# Changing a nanobody against Pcc1, step by step

A phenylalanine on a helix of Pcc1, a land plant protein annotated as a transcription factor, marked the site studied here. It lay among hydrophobic side chains beside a strand with backbone groups free for hydrogen bonding.

Target sequence: MASTTPHDQPQWEFSCDMELDFGSEEHASIVYAALAVDKELQPDKVKRGMTVSDGKLSVHFEATEARFLRASFSAFVDVLTLATKTIEQFGQEMKL

Starting nanobody (VHH): EVQVVESGGGLVQPGGSLRLSCAASGFASGSSLKSVGWYRQAPGNQHERVAIILRRILRVYPDSVKGRFTISRDNAKNTGYLQMNSLKSEDTAVYYCATTDGDGFSPDFKYWGQGTQVTVSS

Here is the predicted structure of the unmutated complex.
Amino acid sequence: MASTTPHDQPQWEFSCDMELDFGSEEHASIVYAALAVDKELQPDKVKRGMTVSDGKLSVHFEATEARFLRASFSAFVDVLTLATKTIEQFGQEMKL
Amino acid sequence: EVQVVESGGGLVQPGGSLRLSCAASGFASGSSLKSVGWYRQAPGNQHERVAIILRRILRVYPDSVKGRFTISRDNAKNTGYLQMNSLKSEDTAVYYCATTDGDGFSPDFKYWGQGTQVTVSS
């Protein structure tokens, strides 16, 4: 018999909201696709939601501990950096 | 030497709005403002990050100000802004602008202002 109590569930105490404004739905979608490849490996410790609209990418992170939030943010920034450089390299001007 | 000057603070009623400005100057030739952060500190509390904008793309907000505060910057003027709407008494603090001319997406800011007081009286 599976038993769950409220006191045993993870506390999602650490969170942040991010908005990335690319000024282009195409660029936002390319970056979204690049970020979506990074599946969350510890879903009981970090949750990520992402949506694309109006040339913007909206991202929300929740984590059970600050260290997981920091690690997820750092990985996100690494992918963001690579994706934006890739877009610039293949002939689409991105005003950064 | 890089200088950072905040302005726009003051006294406002709950539910009101303020727009803070952060003017940065003195960057080396060929360098300019790249990223801006706004931090606040109320008496007896630690510094709280309330908004950052990294380069021109990535804006990050904690839940405490989500939907109420908007950070922006003007590349041509080396100026950052914080639009604060729906202000609450809990937002009363000294607000500090932090800046960098580093071109990564790191919130490691180099240059800090002296702060501007925001008071939300109820």

All structures and effects on binding described here were computed, and none was measured. Residues are numbered sequentially along each chain, without an antibody numbering scheme.

In the starting model, binder CDR2 residues I57, R59 and Y61 made backbone hydrogen bonds with target D21, E19 and D17. Between them, binder L58 and V60 touched that phenylalanine, F73, while F105 of CDR3 rested farther along the target helix. Each step changed the reference, meaning the best binder design so far, and was compared with it.

Step 1. R56W replaced a CDR2 arginine that lay against target K95 and L96 and hydrogen-bonded to the K95 backbone. The change was strongly disfavored by the calculation. No reliable binding pose emerged, perhaps because a rigid indole could not reproduce the reach of arginine.

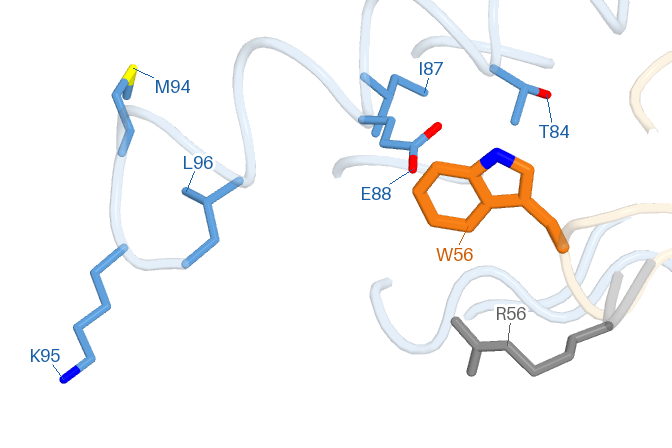
R56W near target M94, K95 and L96, with the old side chain gray, the new one orange and target residues blue. Only one of the repeated predictions is pictured each time, with dashes for its possible hydrogen bonds; a bond that most other predictions lack is treated as absent in the text.

Step 2. R59F altered a CDR2 residue whose only contact was a backbone hydrogen bond with target E19. The variant ranked worse and could not be placed with confidence. Phenylalanine can make the same bond, so the cost may have come from losing positive charge beside an acidic strand, at least in this sequence background.

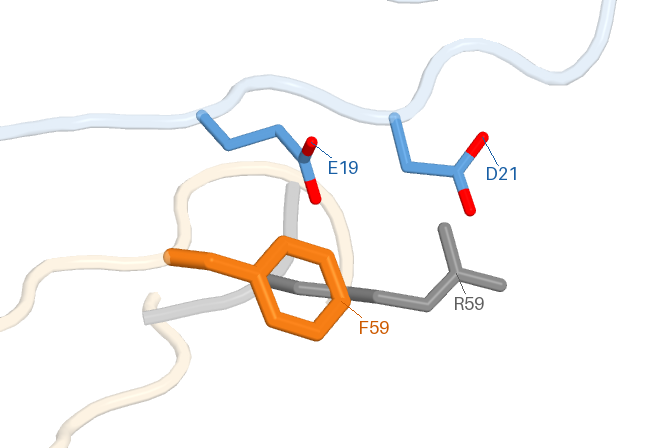
R59F beside target E19 and D21.

Step 3. R56Y put tyrosine in place of the arginine that held target K95 and L96. This design was expected to be a much weaker binder. Its pose was uncertain, as with tryptophan, suggesting that even an aromatic able to donate a hydrogen bond was a poor substitute near the target's C-terminus.

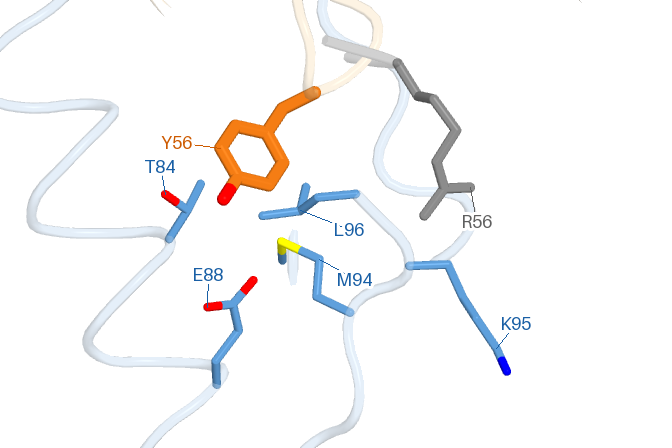
R56Y, laid onto the reference pose, near target E88, K95 and L96.

Step 4. R55H exchanged the neighboring arginine, which only grazed target L96. The change was predicted to be strongly deleterious, and the binder had no dependable placement. So faint an original contact did not explain the size of the loss.

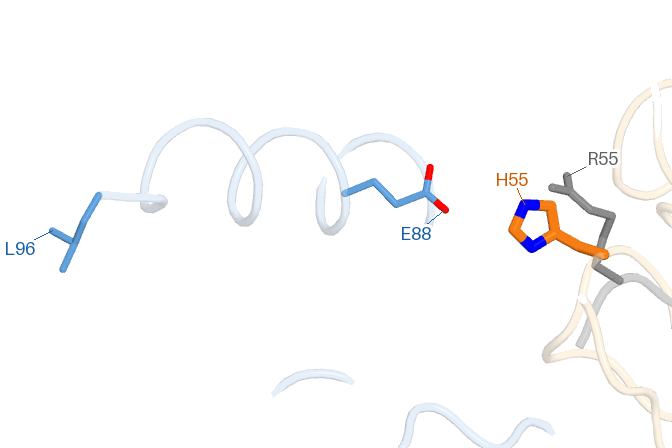
R55H with target E88 and L96.

Step 5. G104N added a side chain at a CDR3 position that had no stable target contact. The modelled interface improved, and this design became the reference. N104 made no lasting contact either, but binder F105 gained packing on target T84 and binder R55 on target L96, while binder R56 lost its packing on target K95. Replacing a flexible glycine may have steadied the loop carrying F105.

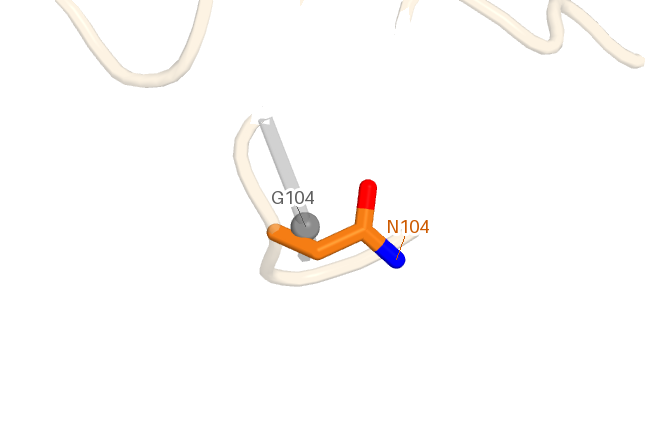
G104N, with no target residue near enough to be drawn.

Step 6. I57K placed a charge where isoleucine had packed against target L20 and F22 and paired with the D21 backbone. It ranked far worse. No trustworthy pose remained, probably because a lysine amine is costly to strip of water and bury among hydrophobic side chains.

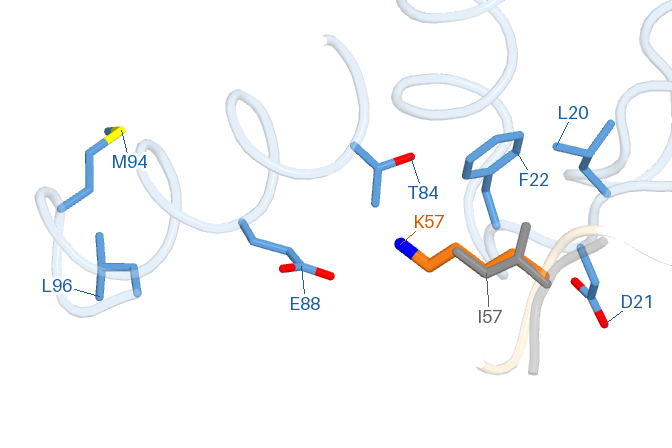
I57K among target L20, D21, F22 and M94.

Step 7. R59F, T100D and G102E were made together. R59 had paired with the backbone of target E19, and the two CDR3 residues had no persistent contacts. The calculation favored the combination, which joined G104N in the reference. F59 kept the backbone bond, and neither acidic residue settled against the target. Binder R55 gained a hydrogen bond to target T84 and binder D63 packed against target S15, while binder I57 lost touch with target L20. R59F alone had been disfavored, so its effect apparently depended on context or was outweighed, and no single change could take the credit.

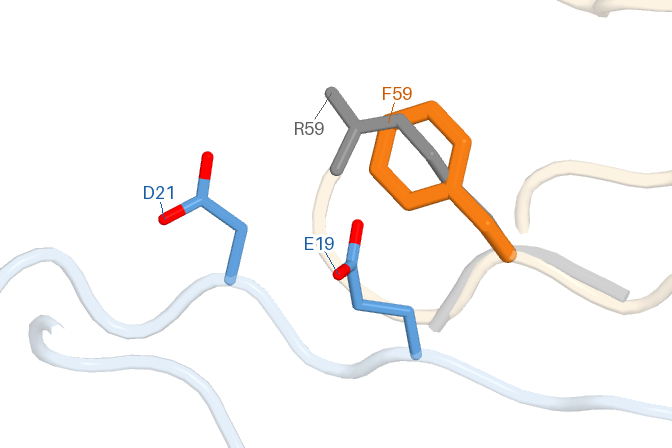
R59F, one of this step's three changes, beside target E19 and D21.

Step 8. R55N shortened the side chain that now hydrogen-bonded to target T84. The result was expected to be a stronger binder and was carried forward as the reference. N55 had no regular partner, but the pose shifted: binder framework residues Y39 and H47 met target P10, and binder Q46 met target Q11. Binder L58 drew away from target F73 and F76. Releasing the arginine may have let the framework reach the target's N-terminal loop, although the earlier histidine result suggested that the particular replacement or its background also mattered.

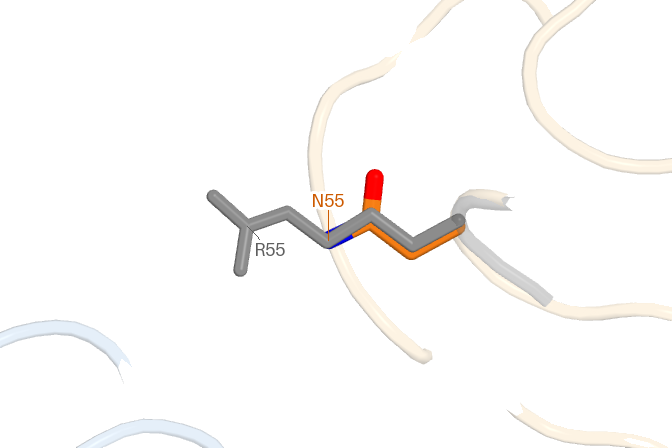
R55N, with the old binder laid onto the new pose and no target residue close enough to be drawn.

Step 9. V60R replaced a small CDR2 side chain nestled against target C16 and M18. The modelled interface deteriorated. R60 retained only C16, the framework left target P10 and Q11, and the shift brought binder D103 near the like charge of target E88. A long, charged residue probably fitted this compact nonpolar patch poorly.

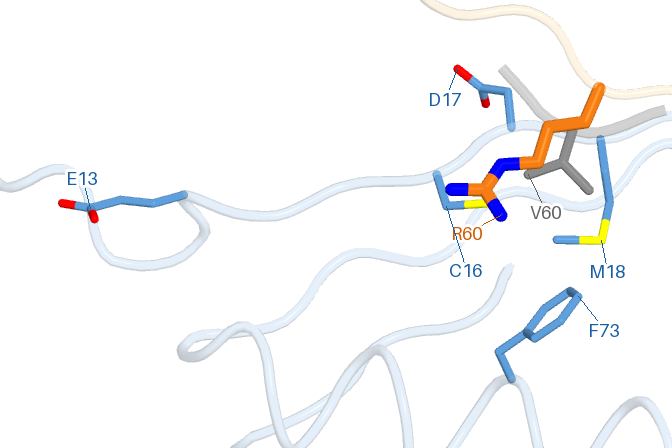
V60R near target C16, M18 and F73.

Step 10. L58V, F105S and D108N came as a set. L58 had touched target M18 and L20, F105 had covered target V77, L80, T81 and T84, and D108 had brushed target Q9. The set was predicted to be highly deleterious, with no well-defined pose. Shrinking two hydrophobic anchors was the likeliest cause, though their shares could not be separated.

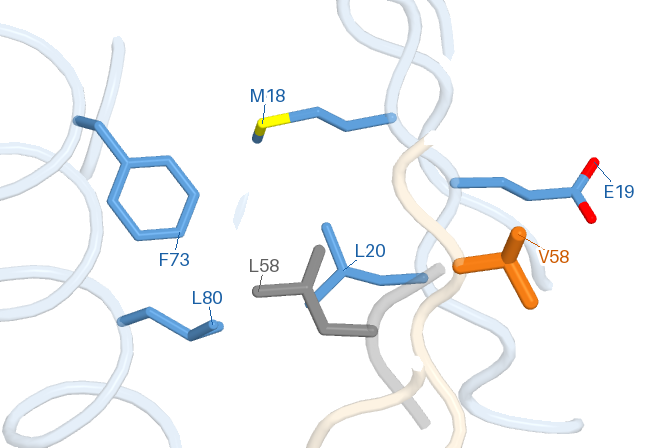
L58V, laid onto the reference pose, with target M18, L20, F73 and L80.

Step 11. L58Y changed only the leucine resting on target M18 and L20. The calculation strongly disfavored it and found no convincing placement. The space between the target's strand and helix may have been too tight for the ring, or too nonpolar for its hydroxyl.

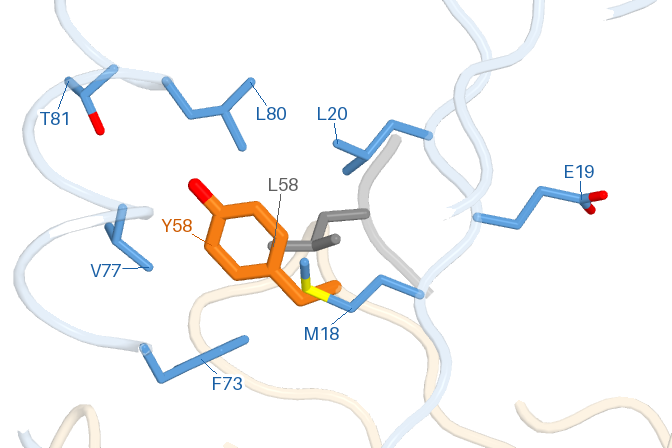
L58Y among target M18, L20, F73, V77 and L80.

Step 12. Y61S removed the ring from a CDR2 residue that met target D17 through a backbone hydrogen bond. The design ranked far worse. That bond survived and binder I57 gained packing on target D21, but the pose moved and the framework contacts with target P10 and Q11 disappeared. The tyrosine may have supported the nanobody's own structure, a role that target contacts would not reveal.

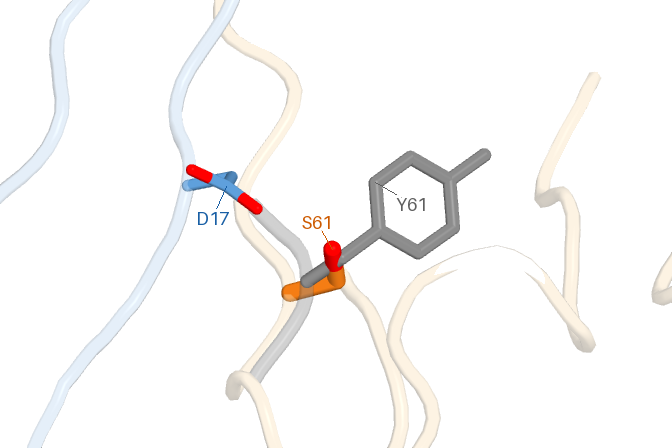
Y61S opposite target D17.

Step 13. L54I, L58D and D108W were combined. L54 had leaned on target F73, L58 on target M18 and L20, and D108 had scarcely reached target Q9. A much weaker binder was predicted, and its pose was unresolved. Burying an aspartate at position 58 was a plausible cause, but the other changes could have contributed.

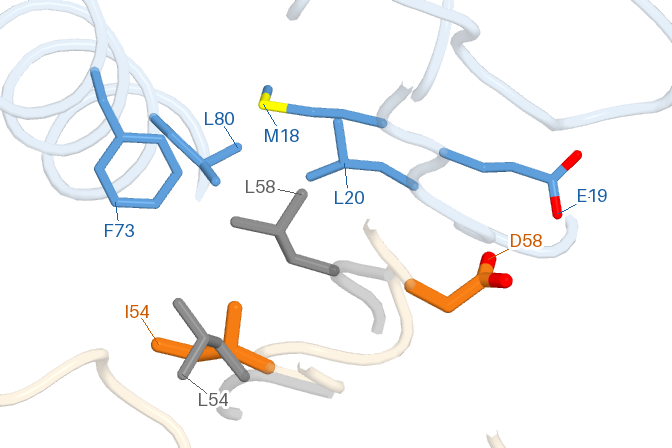
L58D and L54I, laid onto the reference pose, near target M18, L20 and F73.

Step 14. N55R, F59R and D100S restored two starting arginines and removed an acid. Of the old residues, only F59 had a steady contact, its backbone bond with target E19. The trio was disfavored by the calculation. R59 kept that bond and R55 touched target L96, while binder I57 gained packing on target D21 and L96, and binder L58 on target F73. The framework, however, lost target P10 and Q11, and the extra CDR2 packing apparently did not compensate.

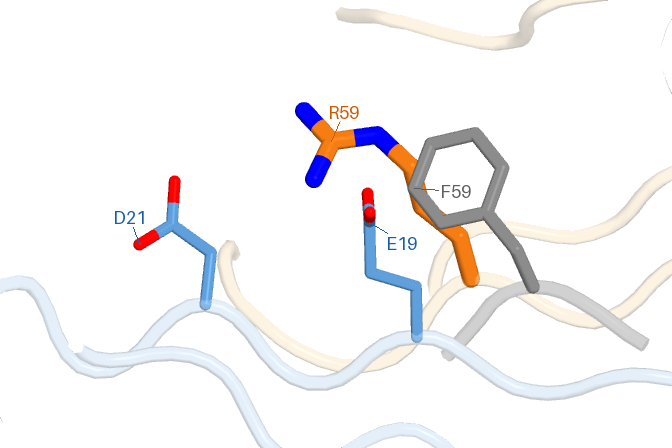
F59R next to target E19 and D21.

Step 15. F59R, D100S and E102R made the binder more positive. F59 had paired with the target E19 backbone, while D100 and E102 had no consistent partners. The modelled interface deteriorated sharply. R59 added a salt bridge with E19 and binder L58 regained target F73, yet the framework again parted from target P10 and Q11. A new salt bridge seemed to count for less than the overall pose.

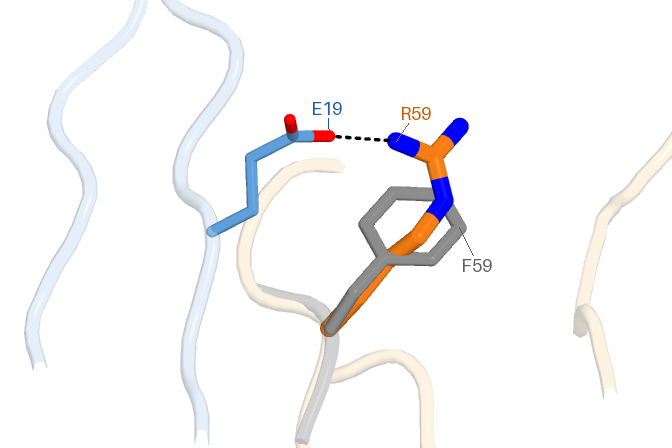
F59R alongside target E19.

Step 16. F105W enlarged the CDR3 ring that lay across target V77, L80, T81 and T84. It was predicted to be severely deleterious. W105 still touched V77 and L80 and hydrogen-bonded to T81, but no longer reached T84. Binder L58 recovered target F73 as the framework lost target P10 and Q11. The larger ring probably tilted the binder away from that loop.

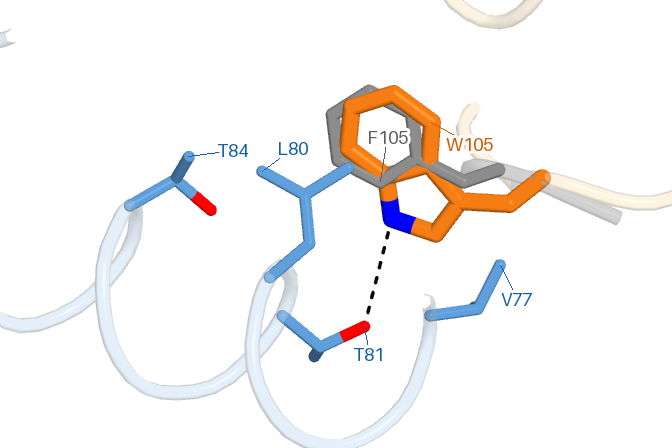
F105W against target V77, L80, T81 and T84.

Step 17. I57Q, L58F and F59Y rewrote three consecutive CDR2 residues. I57 had packed against target L20 and F22, L58 against target M18 and L20, and the backbones of I57 and F59 had paired with target D21 and E19. The variant ranked far worse and yielded no credible pose. Added polarity at 57 and bulk at 58 echoed I57K and L58Y, though neither was isolated here.

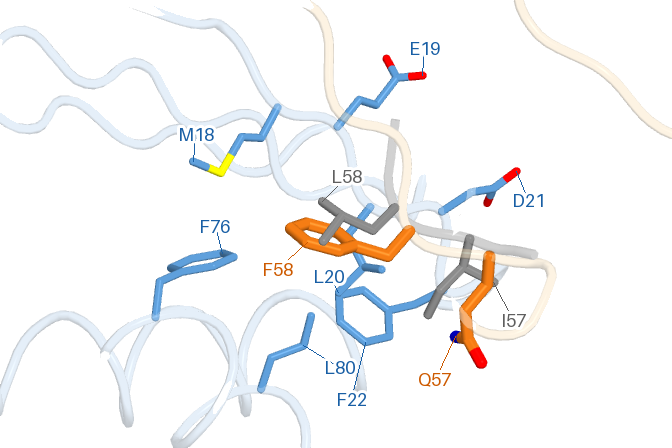
L58F and I57Q near target M18, L20, D21 and F22.

The best design overall came from step 8 and carried R55N, R59F, T100D, G102E and G104N. It ranked far better than the start, and its interface was predicted with confidence.

Final sequence: EVQVVESGGGLVQPGGSLRLSCAASGFASGSSLKSVGWYRQAPGNQHERVAIILNRILFVYPDSVKGRFTISRDNAKNTGYLQMNSLKSEDTAVYYCATDDEDNFSPDFKYWGQGTQVTVSS

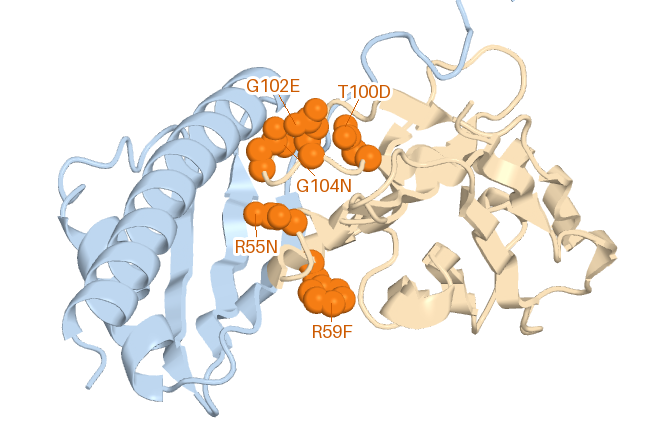
The final complex, with the target pale blue, the binder pale orange and side chains that differ from the start as orange spheres.

For this target, the predictions favored a CDR2 strand whose backbone at 57, 59 and 61 paired with target D21, E19 and D17. Aliphatic side chains supplied the packing: binder I57 on target L20 and F22, L58 on target M18 and L20, and V60 on target C16 and M18. On the helix, phenylalanine suited binder position 105, while binder L54 and P107 covered target F73.

The favored pose also used the framework. Binder Y39, Q46 and H47 held target P10 and Q11, and binder R49 and K66 formed salt bridges with target E13 and D17. The retained changes appeared to work indirectly, since none added a steady side-chain contact of its own. The predictions supported keeping R56 and Y61, and argued against charge at 57 or 60, a larger ring at 105, aromatics at 56 or 58, histidine at 55, and local gains that cost the framework its hold on the target's N-terminal loop.